Student: Which surface does this nanobody cover on its target, a MurR/RpiR family transcriptional regulator from Shinella? I have two sequences, and the target's may be only one domain of the protein.
Target sequence: MPTIQKLKEQIARGEHSFGVEQQRALSLLFDHPDVAAFGRLPSVANRCGVSQTTIVHLAKKAGFLGFKEMRAAFQRHLLERSSYCSPQGSVD
Starting nanobody: EVQLVESGGGVVQPGGSLRLSCVASRIISDLWAMAWYRQTPGNQRDWLATIFSDGSKEYADSVKGRFTVSRDNAKNTVYLQMNSLRPEDTALYYCRDQGRGYWGQGTLVTVSS

Predicted starting complex, target first:
């Protein structure tokens, strides 16, 4: 069962095959997880500057069944972060 | 294409500290995940740490608590602060763009008394 944390761990180790547009979209979604957590597919695609197809494909490549499951994973991620406010990665 | 240039390597005694720098030639908005690796002769490059653009960080167990990755977006630079260095940390250290897979040339760290 994929989680946003596991996805980030895979990316951190270089263990991914995302294309350039998918990486750009994921960068925005990691910076602004509320966009994925609360947005509808057309608005998420527009915010990321990519097609809706790109969002669906990156969700599947990340191991989700589709956009809705990825959205649910981001919702869970936000709830976990608000409960465990850890500064593991010191600010710049 | 992104060019990555590491610096800050040198010779240091056990228990010492060094800070490595990796300067990227481009704005890194699309390359949100920057990593440090190291390599000893005859071995694969080992992943050490990654920093994401949102500030989150991941570390290999072997360096947790001793190494800290950070970034300065205004300078397009990623840092690796290495503390409590051991002879086993002697290696060629590389930065890598985890999105597109570009490598720097490496900077040598020698930990020796």
């Amino acid at each position: 069962m994929p989680t946003i944390q596991k996805l980030k761990e895979q990316i951190a180790r270089g263990e991914h095959s995302f294309g350039v547009e998918q990486q750009r979209a994921l960068s925005l979604l990691f910076d602004h997880p509320d966009v994925a957590a609360f947005g509808r597919l057309p608005s998420v695609a527009n915010r990321c500057g990519v097609s809706q197809t790109t969002i669906v494909h990156l969700a599947k490549k990340a191991g989700f069944l589709g956009f809705k499951e990825m959205r649910a994973a981001f919702q869970r991620h936000l709830l976990e972060r608000s409960s465990y406010c850890s500064p593991q990665g010191s600010v710049d | 294409e992104v060019q990555l240039v590491e610096s800050g390597g040198g010779v240091v005694q056990p228990g010492g500290s060094l800070r490595l720098s990796c300067v990227a030639s481009r704005i890194i908005s699309d390359l949100w995940a920057m990593a440090w690796y190291r390599q000893t002769p005859g071995n694969q490059r080992d992943w050490l740490a990654t920093i994401f653009s949102d500030g989150s960080k991941e570390y290999a167990d072997s360096v947790k608590g001793r190494f800290t990755v950070s970034r300065d977006n205004a300078k397009n630079t990623v840092y690796l602060q290495m503390n409590s260095l051991r002879p086993e940390d002697t290696a060629l250290y590389y930065c890598r763009d985890q999105g597109r897979g570009y490598w720097g040339q490496g900077t040598l760290v020698t930990v020796s008394s």

Tutor: It covers a mostly helical face. On the target, Ile11, Ala12, Leu26 and Phe30 offer greasy surface, while Lys8, Glu9 and Asp31 add charge, and Gln5, Gln23 and Ser27 are polar. In the starting nanobody, Trp32 in CDR1 lies over Ile11, Gln23, Leu26, Ser27 and Phe30. In CDR2, Phe52 packs against Lys8, Ile11, Ala12 and Phe30, Asp54 forms a salt bridge with Lys8, and Ser56 hydrogen-bonds to Lys8. Framework residues Tyr37 and Trp47 hydrogen-bond to the backbone of Arg13 and Ala12. In CDR3, the side chain of Gln98 reaches the backbone of Ala12, and the backbone of Gly99 bonds to Gln23. Both chains are numbered straight along the sequences shown, so the numbers may differ from standard antibody schemes.

The structures and the binding outcomes here are all computed, not measured in a laboratory. Each round is compared with the parent, meaning the best design so far.

Student: Start with K57N. If we introduce it, should we expect the binder to improve?

Tutor: No, no meaningful change is expected, and the parent stays. Lys57 is in CDR2 but has no steady contact with the target, and neither does Asn57. The substitution removes a positive charge, but with no partner there to lose, a flat prediction makes sense.

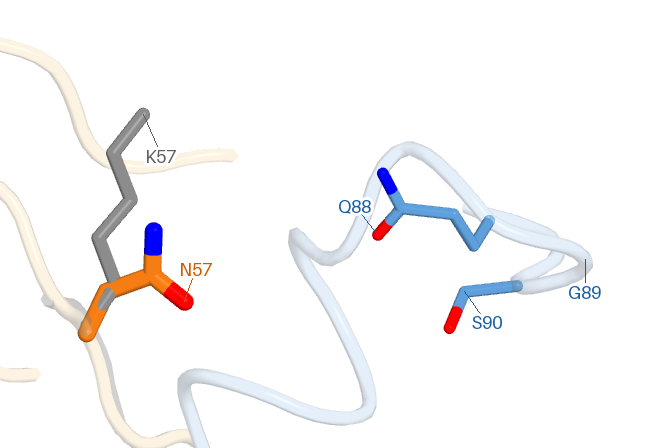
Close-up of K57N, with the old side chain gray, the new one orange and the target's Gln88, Gly89 and Ser90 blue. Only one of the repeated predictions is pictured each time, with dashes for its possible hydrogen bonds; the text goes by what most predictions agree on, which may be fewer bonds.

Student: What's the predicted binding outcome of A33Q together with D54Y?

Tutor: A large reduction, so the parent stays. In the parent, Ala33 in CDR1 only grazes target Ile11. Asp54 does much more: it forms the salt bridge with Lys8, bonds through its backbone to Asp31 and packs against that residue. The variant's modelled placement is too uncertain to read new contacts from. Tyrosine has no negative charge to offer Lys8, which may contribute, but the round can't divide the blame between the two substitutions.

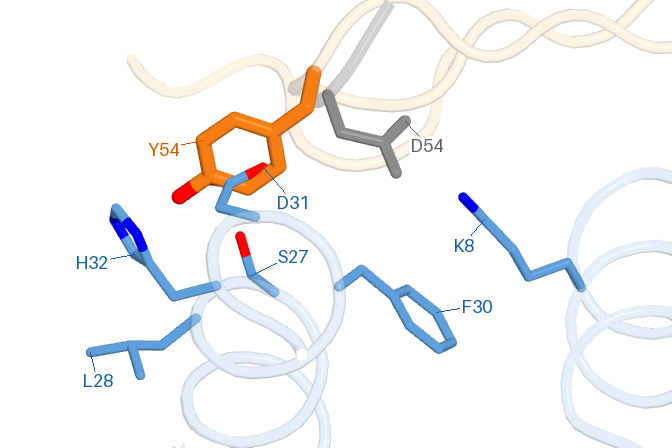
Close-up of D54Y, with the variant laid onto the earlier design's pose and target residues Lys8, Ser27, Leu28, Phe30, Asp31 and His32 drawn.

Student: Should I prioritize W32K when choosing which binders to make?

Tutor: No, deprioritize it; predicted binding falls a long way, and the parent is kept. Trp32 covers Ile11, Gln23, Leu26, Ser27 and Phe30. Lys32 loses all of that and comes only marginally near target Asp34, in a model where the binder sits differently. The likely reason is that a charged, flexible chain is a poor stand-in for a broad aromatic ring on a largely greasy patch.

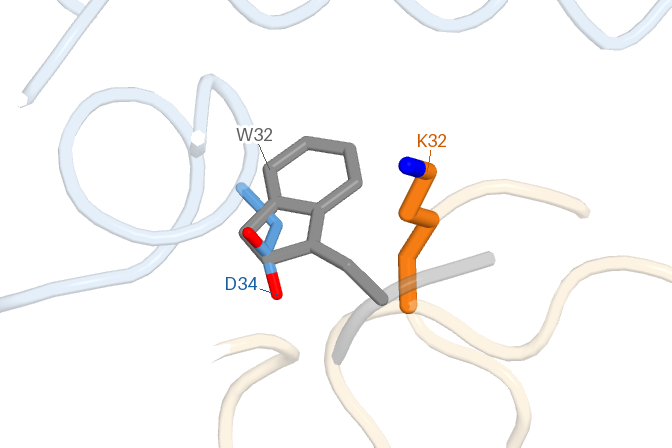
Close-up of W32K, with the old binder laid onto the new pose and target residue Asp34 drawn.

Student: Is the variant with D30N and E58I worth synthesizing if my goal is a better predicted binder?

Tutor: Yes, likely worth it: it is predicted to bind better, and it becomes the parent. Asp30 in CDR1 has no steady contact, before or after the change. At the end of CDR2, Glu58 hydrogen-bonds to Gln5 and packs on Ala12, but it also sits close to target Glu9, a like charge. Ile58 gives up the hydrogen bond and packs on Lys8, Glu9 and Ala12. Relief from that repulsion, plus more greasy contact, is a plausible reason. Still, the two substitutions arrive together, so the gain belongs to the pair.

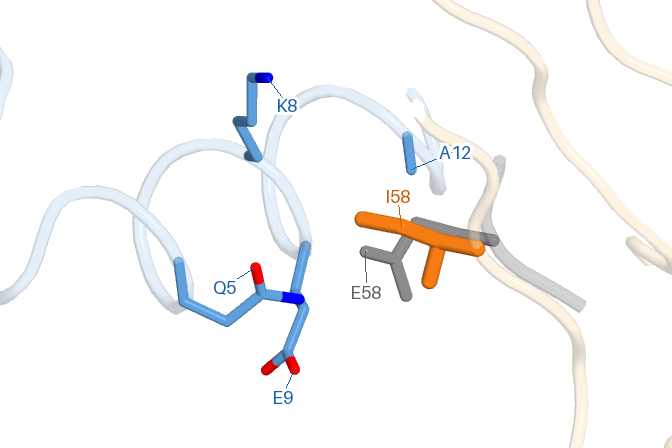
Close-up of E58I, with target residues Gln5, Lys8, Glu9 and Ala12 drawn.

Student: Would you expect I28S to destabilise the binder–target complex?

Tutor: No, its stability is predicted to stay about the same, and the parent is unchanged. Residue 28 is in CDR1, and neither isoleucine nor serine makes a steady contact with the target. Swapping a greasy side chain for a small polar one probably matters little to binding where there is nothing to touch.

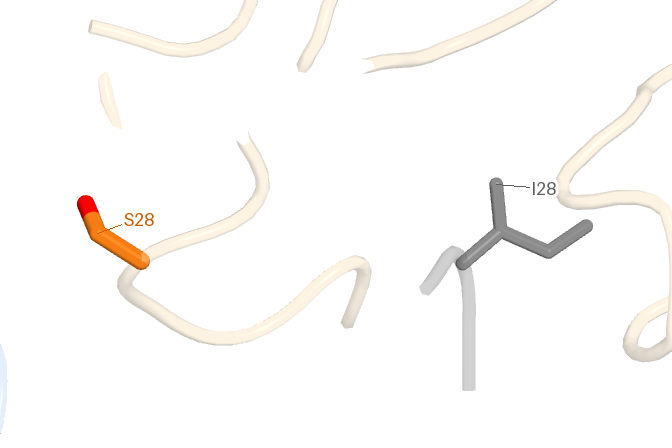
Close-up of I28S, with the old binder laid onto the new pose and no target residue close enough to be drawn.

Student: If we introduce T50A, should the binder improve?

Tutor: No, no meaningful change is expected, so the parent stays. Thr50, in CDR2, packs on target Ala12 and its side chain hydrogen-bonds to that residue's backbone. Ala50 keeps the packing but can't make the bond. The flat result suggests that this one hydrogen bond adds little in the model, perhaps because the small side chain still fills the same spot.

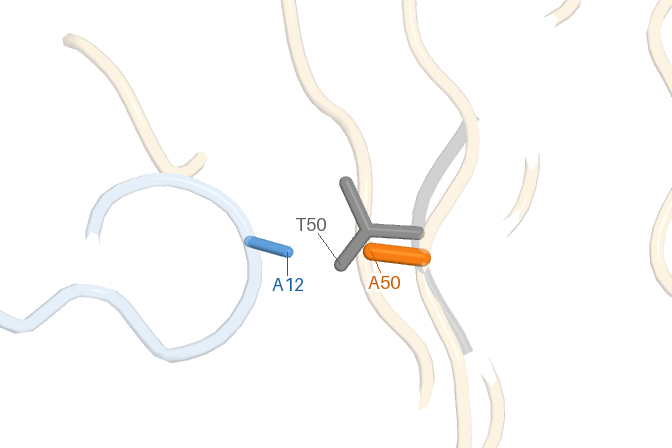
Close-up of T50A, with target residue Ala12 drawn.

Student: And the predicted outcome of F52D with R96F?

Tutor: A large reduction; the parent is kept. Phe52, in CDR2, packs on Lys8, Ile11, Ala12 and Phe30, whereas Arg96 in CDR3 only brushes Gly14. The model doesn't place the variant reliably, so its new contacts can't be trusted. Putting a charged aspartate where a greasy ring meets Ile11 and Phe30 is a likely problem, although R96F comes with it and its share is unknown.

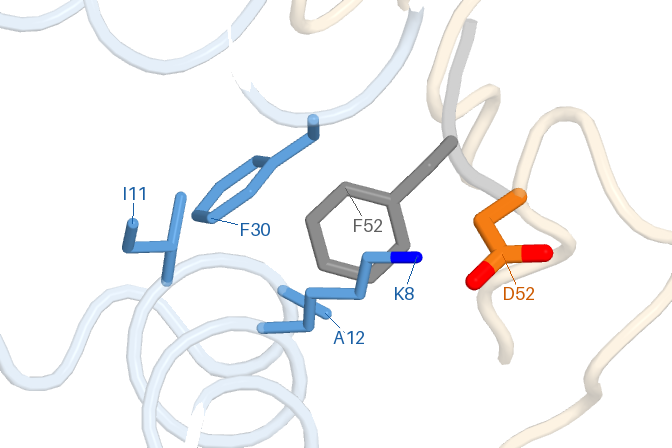
Close-up of F52D, with target residues Lys8, Ile11, Ala12 and Phe30 drawn.

Student: Should I prioritize D54E plus G99N?

Tutor: No, deprioritize the pair; binding is predicted to fall far below the parent, which stays. In this parent, Asp54 holds Lys8 in a salt bridge, packs on Phe30 and Asp31, and bonds to Asp31 through its backbone, with some like-charge strain against Asp31. Glu54 keeps the salt bridge and the strain but loses the backbone bond and the packing on Phe30. Asn99 keeps the backbone bond to Gln23 and even packs on it. Those modest shifts don't explain so large a drop, and this round can't say which substitution is responsible.

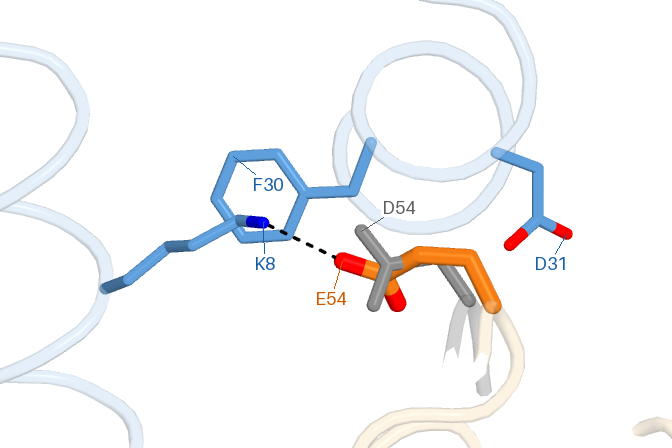
Close-up of D54E, with target residues Lys8, Phe30 and Asp31 drawn.

Student: Is the W32Q and D54H variant worth synthesizing if I want stronger predicted binding?

Tutor: No, it probably binds much worse, and the parent stays. Trp32 now touches His16 as well as its earlier partners, and Asp54 still pairs with Lys8. The variant's position is too uncertain to describe what replaces them. Glutamine lacks the aromatic surface, and histidine lacks the firm negative charge that suits Lys8. Either loss could hurt, and the round doesn't separate them.

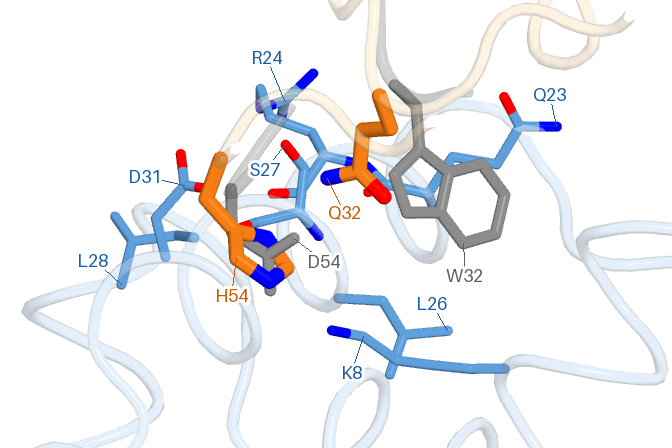
Close-up of W32Q and D54H, with the variant laid onto the earlier design's pose and target residues Lys8, Gln23, Arg24, Leu26, Ser27, Leu28 and Asp31 drawn.

Student: Would D54Y with G99E destabilise the complex?

Tutor: Yes, the complex is likely destabilised: the prediction is plainly worse, and the parent is retained. Tyr54 packs on Ser27 and Phe30 but drops the salt bridge with Lys8. Glu99 gains a good deal, packing on Ser17 and Gln23 and hydrogen-bonding to Gln23 and to the backbone of Phe18. Meanwhile Phe52 loses its packing on Lys8 and Phe30, and Trp32 trades packing on Ser27 for a hydrogen bond to it. The new contacts apparently don't repay the lost ones, with Lys8 left without its charged partner. The cost can't be pinned on one substitution.

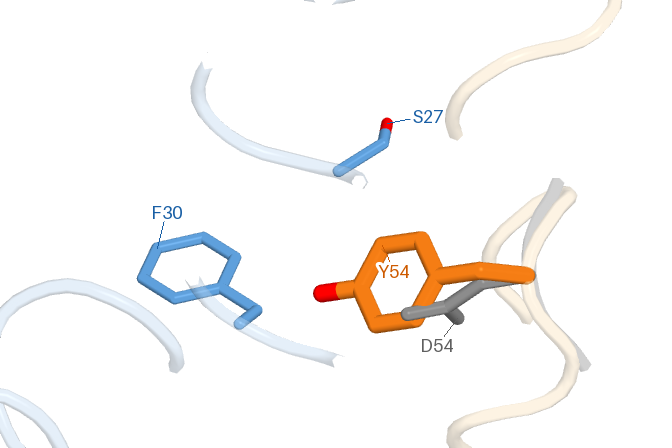
Close-up of D54Y, with the old binder laid onto the new pose and target residues Ser27 and Phe30 drawn.

Student: If we introduce I28S and D54E together, should we expect improvement?

Tutor: Yes, improvement is expected, and this variant becomes the parent. Ser28 still touches nothing steadily. Glu54 keeps the salt bridge with Lys8 and the packing on Phe30 and Asp31; it loses the backbone bond to Asp31, but the like-charge strain there is gone too. I28S alone is predicted to be neutral against this same parent, so D54E probably carries the gain. That also makes G99N the likelier culprit in the earlier pairing with D54E.

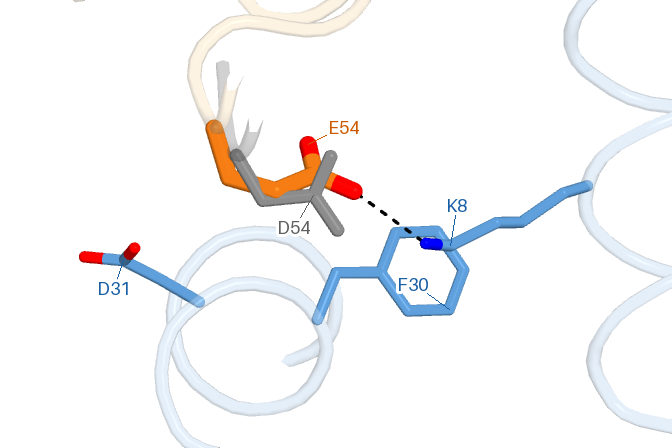
Close-up of D54E, with target residues Lys8, Phe30 and Asp31 drawn.

Student: What's the predicted outcome of W32F?

Tutor: No meaningful shift, so the parent stays. Phe32 packs on the same five residues as Trp32: Ile11, Gln23, Leu26, Ser27 and Phe30. The one loss is elsewhere, a backbone hydrogen bond from Gln98 to His16. Phenylalanine is smaller but still aromatic and greasy, which probably explains why it holds up where lysine doesn't.

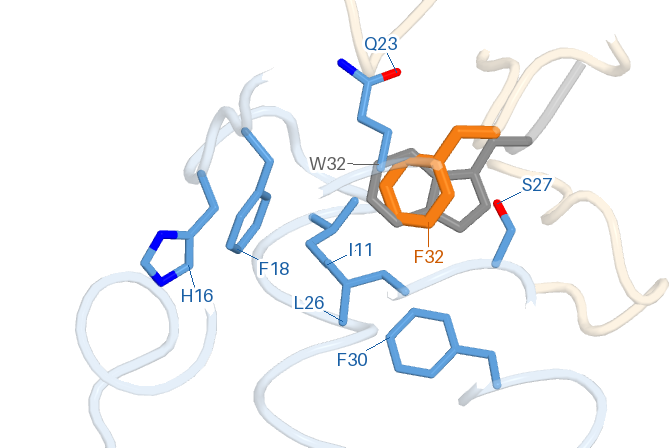
Close-up of W32F, with target residues Ile11, His16, Phe18, Gln23, Leu26, Ser27 and Phe30 drawn.

Student: Should I prioritize F52L when choosing binders to make?

Tutor: Yes, prioritize it; binding is predicted to rise, and it becomes the parent. Leu52 still packs on Lys8 and Phe30 but lets go of Ile11 and Ala12. In exchange, Trp32 gains packing on His16 and Phe18 and a side-chain hydrogen bond to the backbone of Gln23, while losing Phe30. A smaller greasy side chain at 52 may leave Trp32 freer to settle, so the benefit seems to show up mainly at its neighbour.

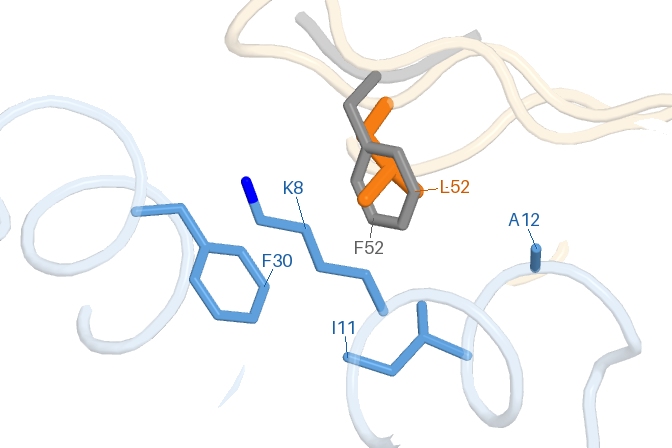
Close-up of F52L, with target residues Lys8, Ile11, Ala12 and Phe30 drawn.

Student: Is the A35I variant worth synthesizing?

Tutor: No, it is predicted to bind much worse, and the parent stays. Residue 35, at the end of CDR1, has only a marginal touch on Ala12 with either side chain. The damage appears around it: Trp32 loses His16 and its bond to the Gln23 backbone, and Ile58 loses Lys8. Gln98 does gain a side-chain bond to the backbone of His16. Isoleucine's extra bulk probably disturbs the nearby loops.

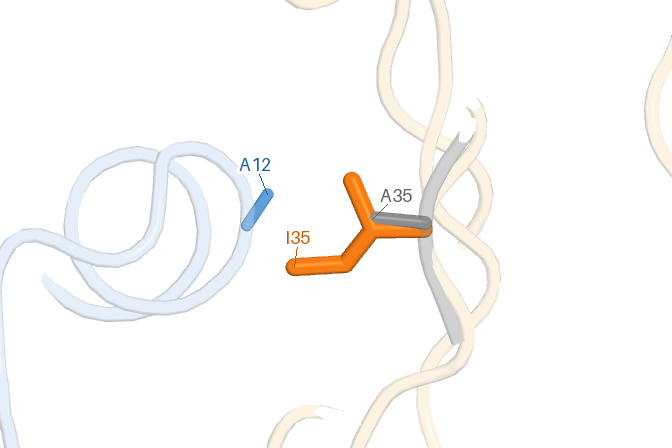
Close-up of A35I, with target residue Ala12 drawn.

Student: Would W32S with S56D destabilise the complex?

Tutor: Yes, it is likely to be strongly destabilised, so the parent is kept. Ser32 merely grazes Gln23, leaving behind the whole set of tryptophan contacts. Asp56 turns a hydrogen bond with Lys8 into a salt bridge, and Leu52 adds packing on Ala12. These gains don't rescue the design. Losing the large aromatic surface is the likelier cause, though S56D isn't tested alone.

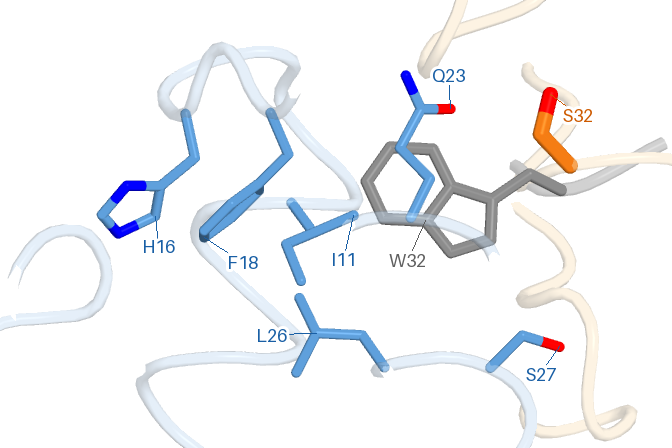
Close-up of W32S, with target residues Ile11, His16, Phe18, Gln23, Leu26 and Ser27 drawn.

Student: If we introduce G99S, does the prediction improve?

Tutor: No, a plain decline is expected, and the parent stays. Gly99 sits in CDR3 and bonds to Gln23 through its backbone; Ser99 loses that bond and scarcely meets Gln23. Trp32 also loses His16 and its bond to the Gln23 backbone, and Ile58 loses Lys8. This is a lone substitution, so the fall is its own. Even a small added side chain seems unwelcome here.

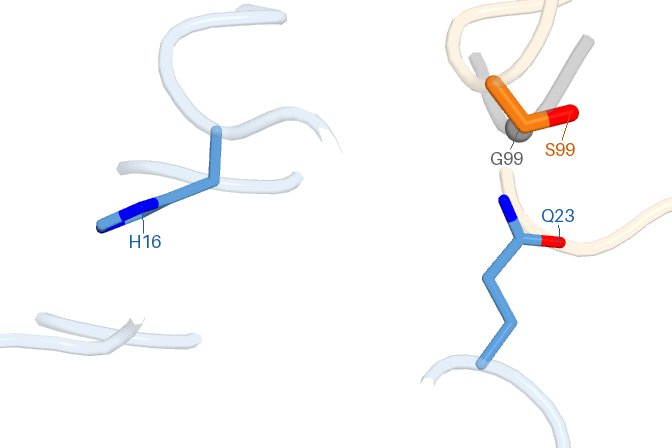
Close-up of G99S, with target residues His16 and Gln23 drawn.

Student: What about the predicted outcome of L52M with G99N?

Tutor: A large reduction, and the parent is retained. Met52 packs on Ile11 and Phe30 but no longer on Lys8. Asn99 swaps the backbone bond to Gln23 for packing on it, plus a side-chain bond to the backbone of Phe18. Trp32 again loses His16 and the Gln23 backbone, and Gln98 loses its backbone bond to His16. Crowding at 99 is a reasonable suspect, but L52M may share the blame.

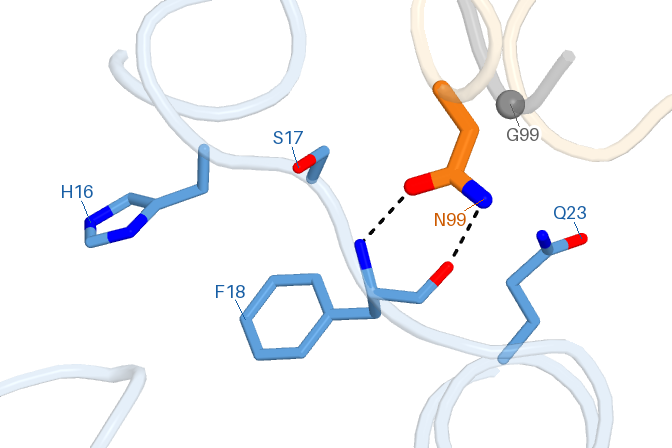
Close-up of G99N, with target residues His16, Ser17, Phe18 and Gln23 drawn.

Student: Should I prioritize S56Q with G99A?

Tutor: No, deprioritize it; predicted binding falls far below the parent, which stays. Gln56 looks busier than Ser56, hydrogen-bonding to both Gln5 and Lys8 and packing on Lys8. Ala99, though, loses the backbone bond and barely reaches Gln23. The binder shifts on the target, and Trp32 and Gln98 lose the same contacts as in the previous round. The added methyl group at 99 may be enough to interfere, but the longer side chain at 56 could contribute.

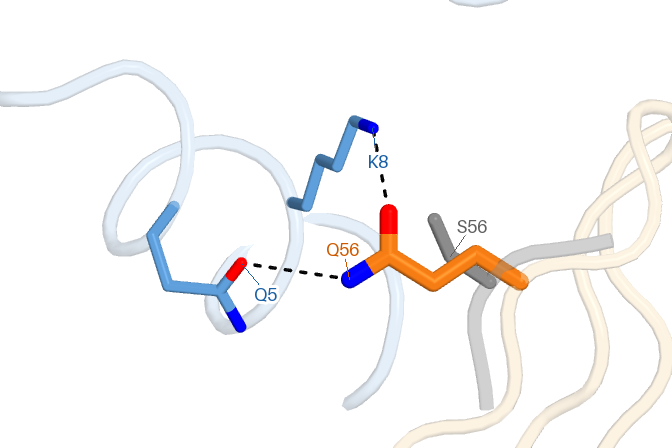
Close-up of S56Q, with target residues Gln5 and Lys8 drawn.

Student: Which design is the best overall, then?

Tutor: The parent that F52L produced. It carries I28S, D30N, F52L, D54E and E58I, and it is predicted to bind far better than the starting nanobody.
Final nanobody: EVQLVESGGGVVQPGGSLRLSCVASRISSNLWAMAWYRQTPGNQRDWLATILSEGSKIYADSVKGRFTVSRDNAKNTVYLQMNSLRPEDTALYYCRDQGRGYWGQGTLVTVSS

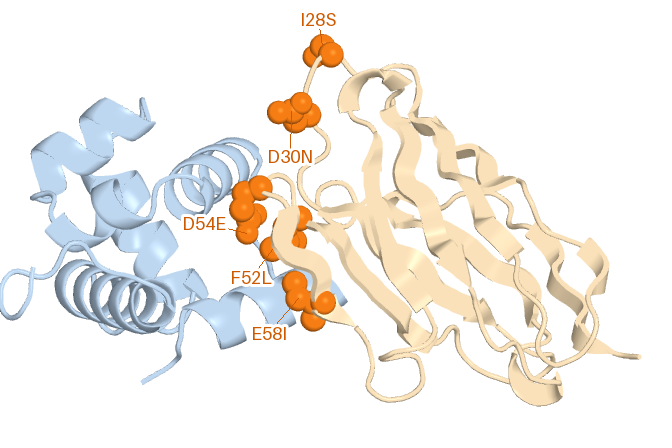
The whole final complex, with the target pale blue, the binder pale orange and the side chains that differ from the start shown as orange spheres.

Student: So what does this target want from a binder?

Tutor: The predictions favor a broad aromatic side chain at 32, over the patch from Ile11 to Ser27. Tryptophan and phenylalanine both serve, while lysine alone, and glutamine or serine in pairs, go with large losses. At 54 they favor an acid facing Lys8, with glutamate probably better than aspartate; tyrosine and histidine appear only in losing pairs.

At 52, a greasy side chain of moderate size suits the surface by Lys8 and Phe30. Leucine beats phenylalanine, while aspartate and methionine fare badly in pairs that leave their own effects unsettled. At 58, isoleucine looks better than glutamate beside Glu9, with the caveat that D30N comes along with it.

Keep glycine at 99: serine alone is worse, and every pair that replaces this glycine loses too, even when the new side chain gains contacts. Keep alanine at 35, where added bulk is costly. Position 50 tolerates losing its hydrogen bond, and 28 and 57 look free to vary. Position 56 stays open, since its substitutions are only seen beside changes at 32 or 99. Above all, don't judge a substitution by its new contacts alone; check whether Trp32 and the Lys8 salt bridge survive it.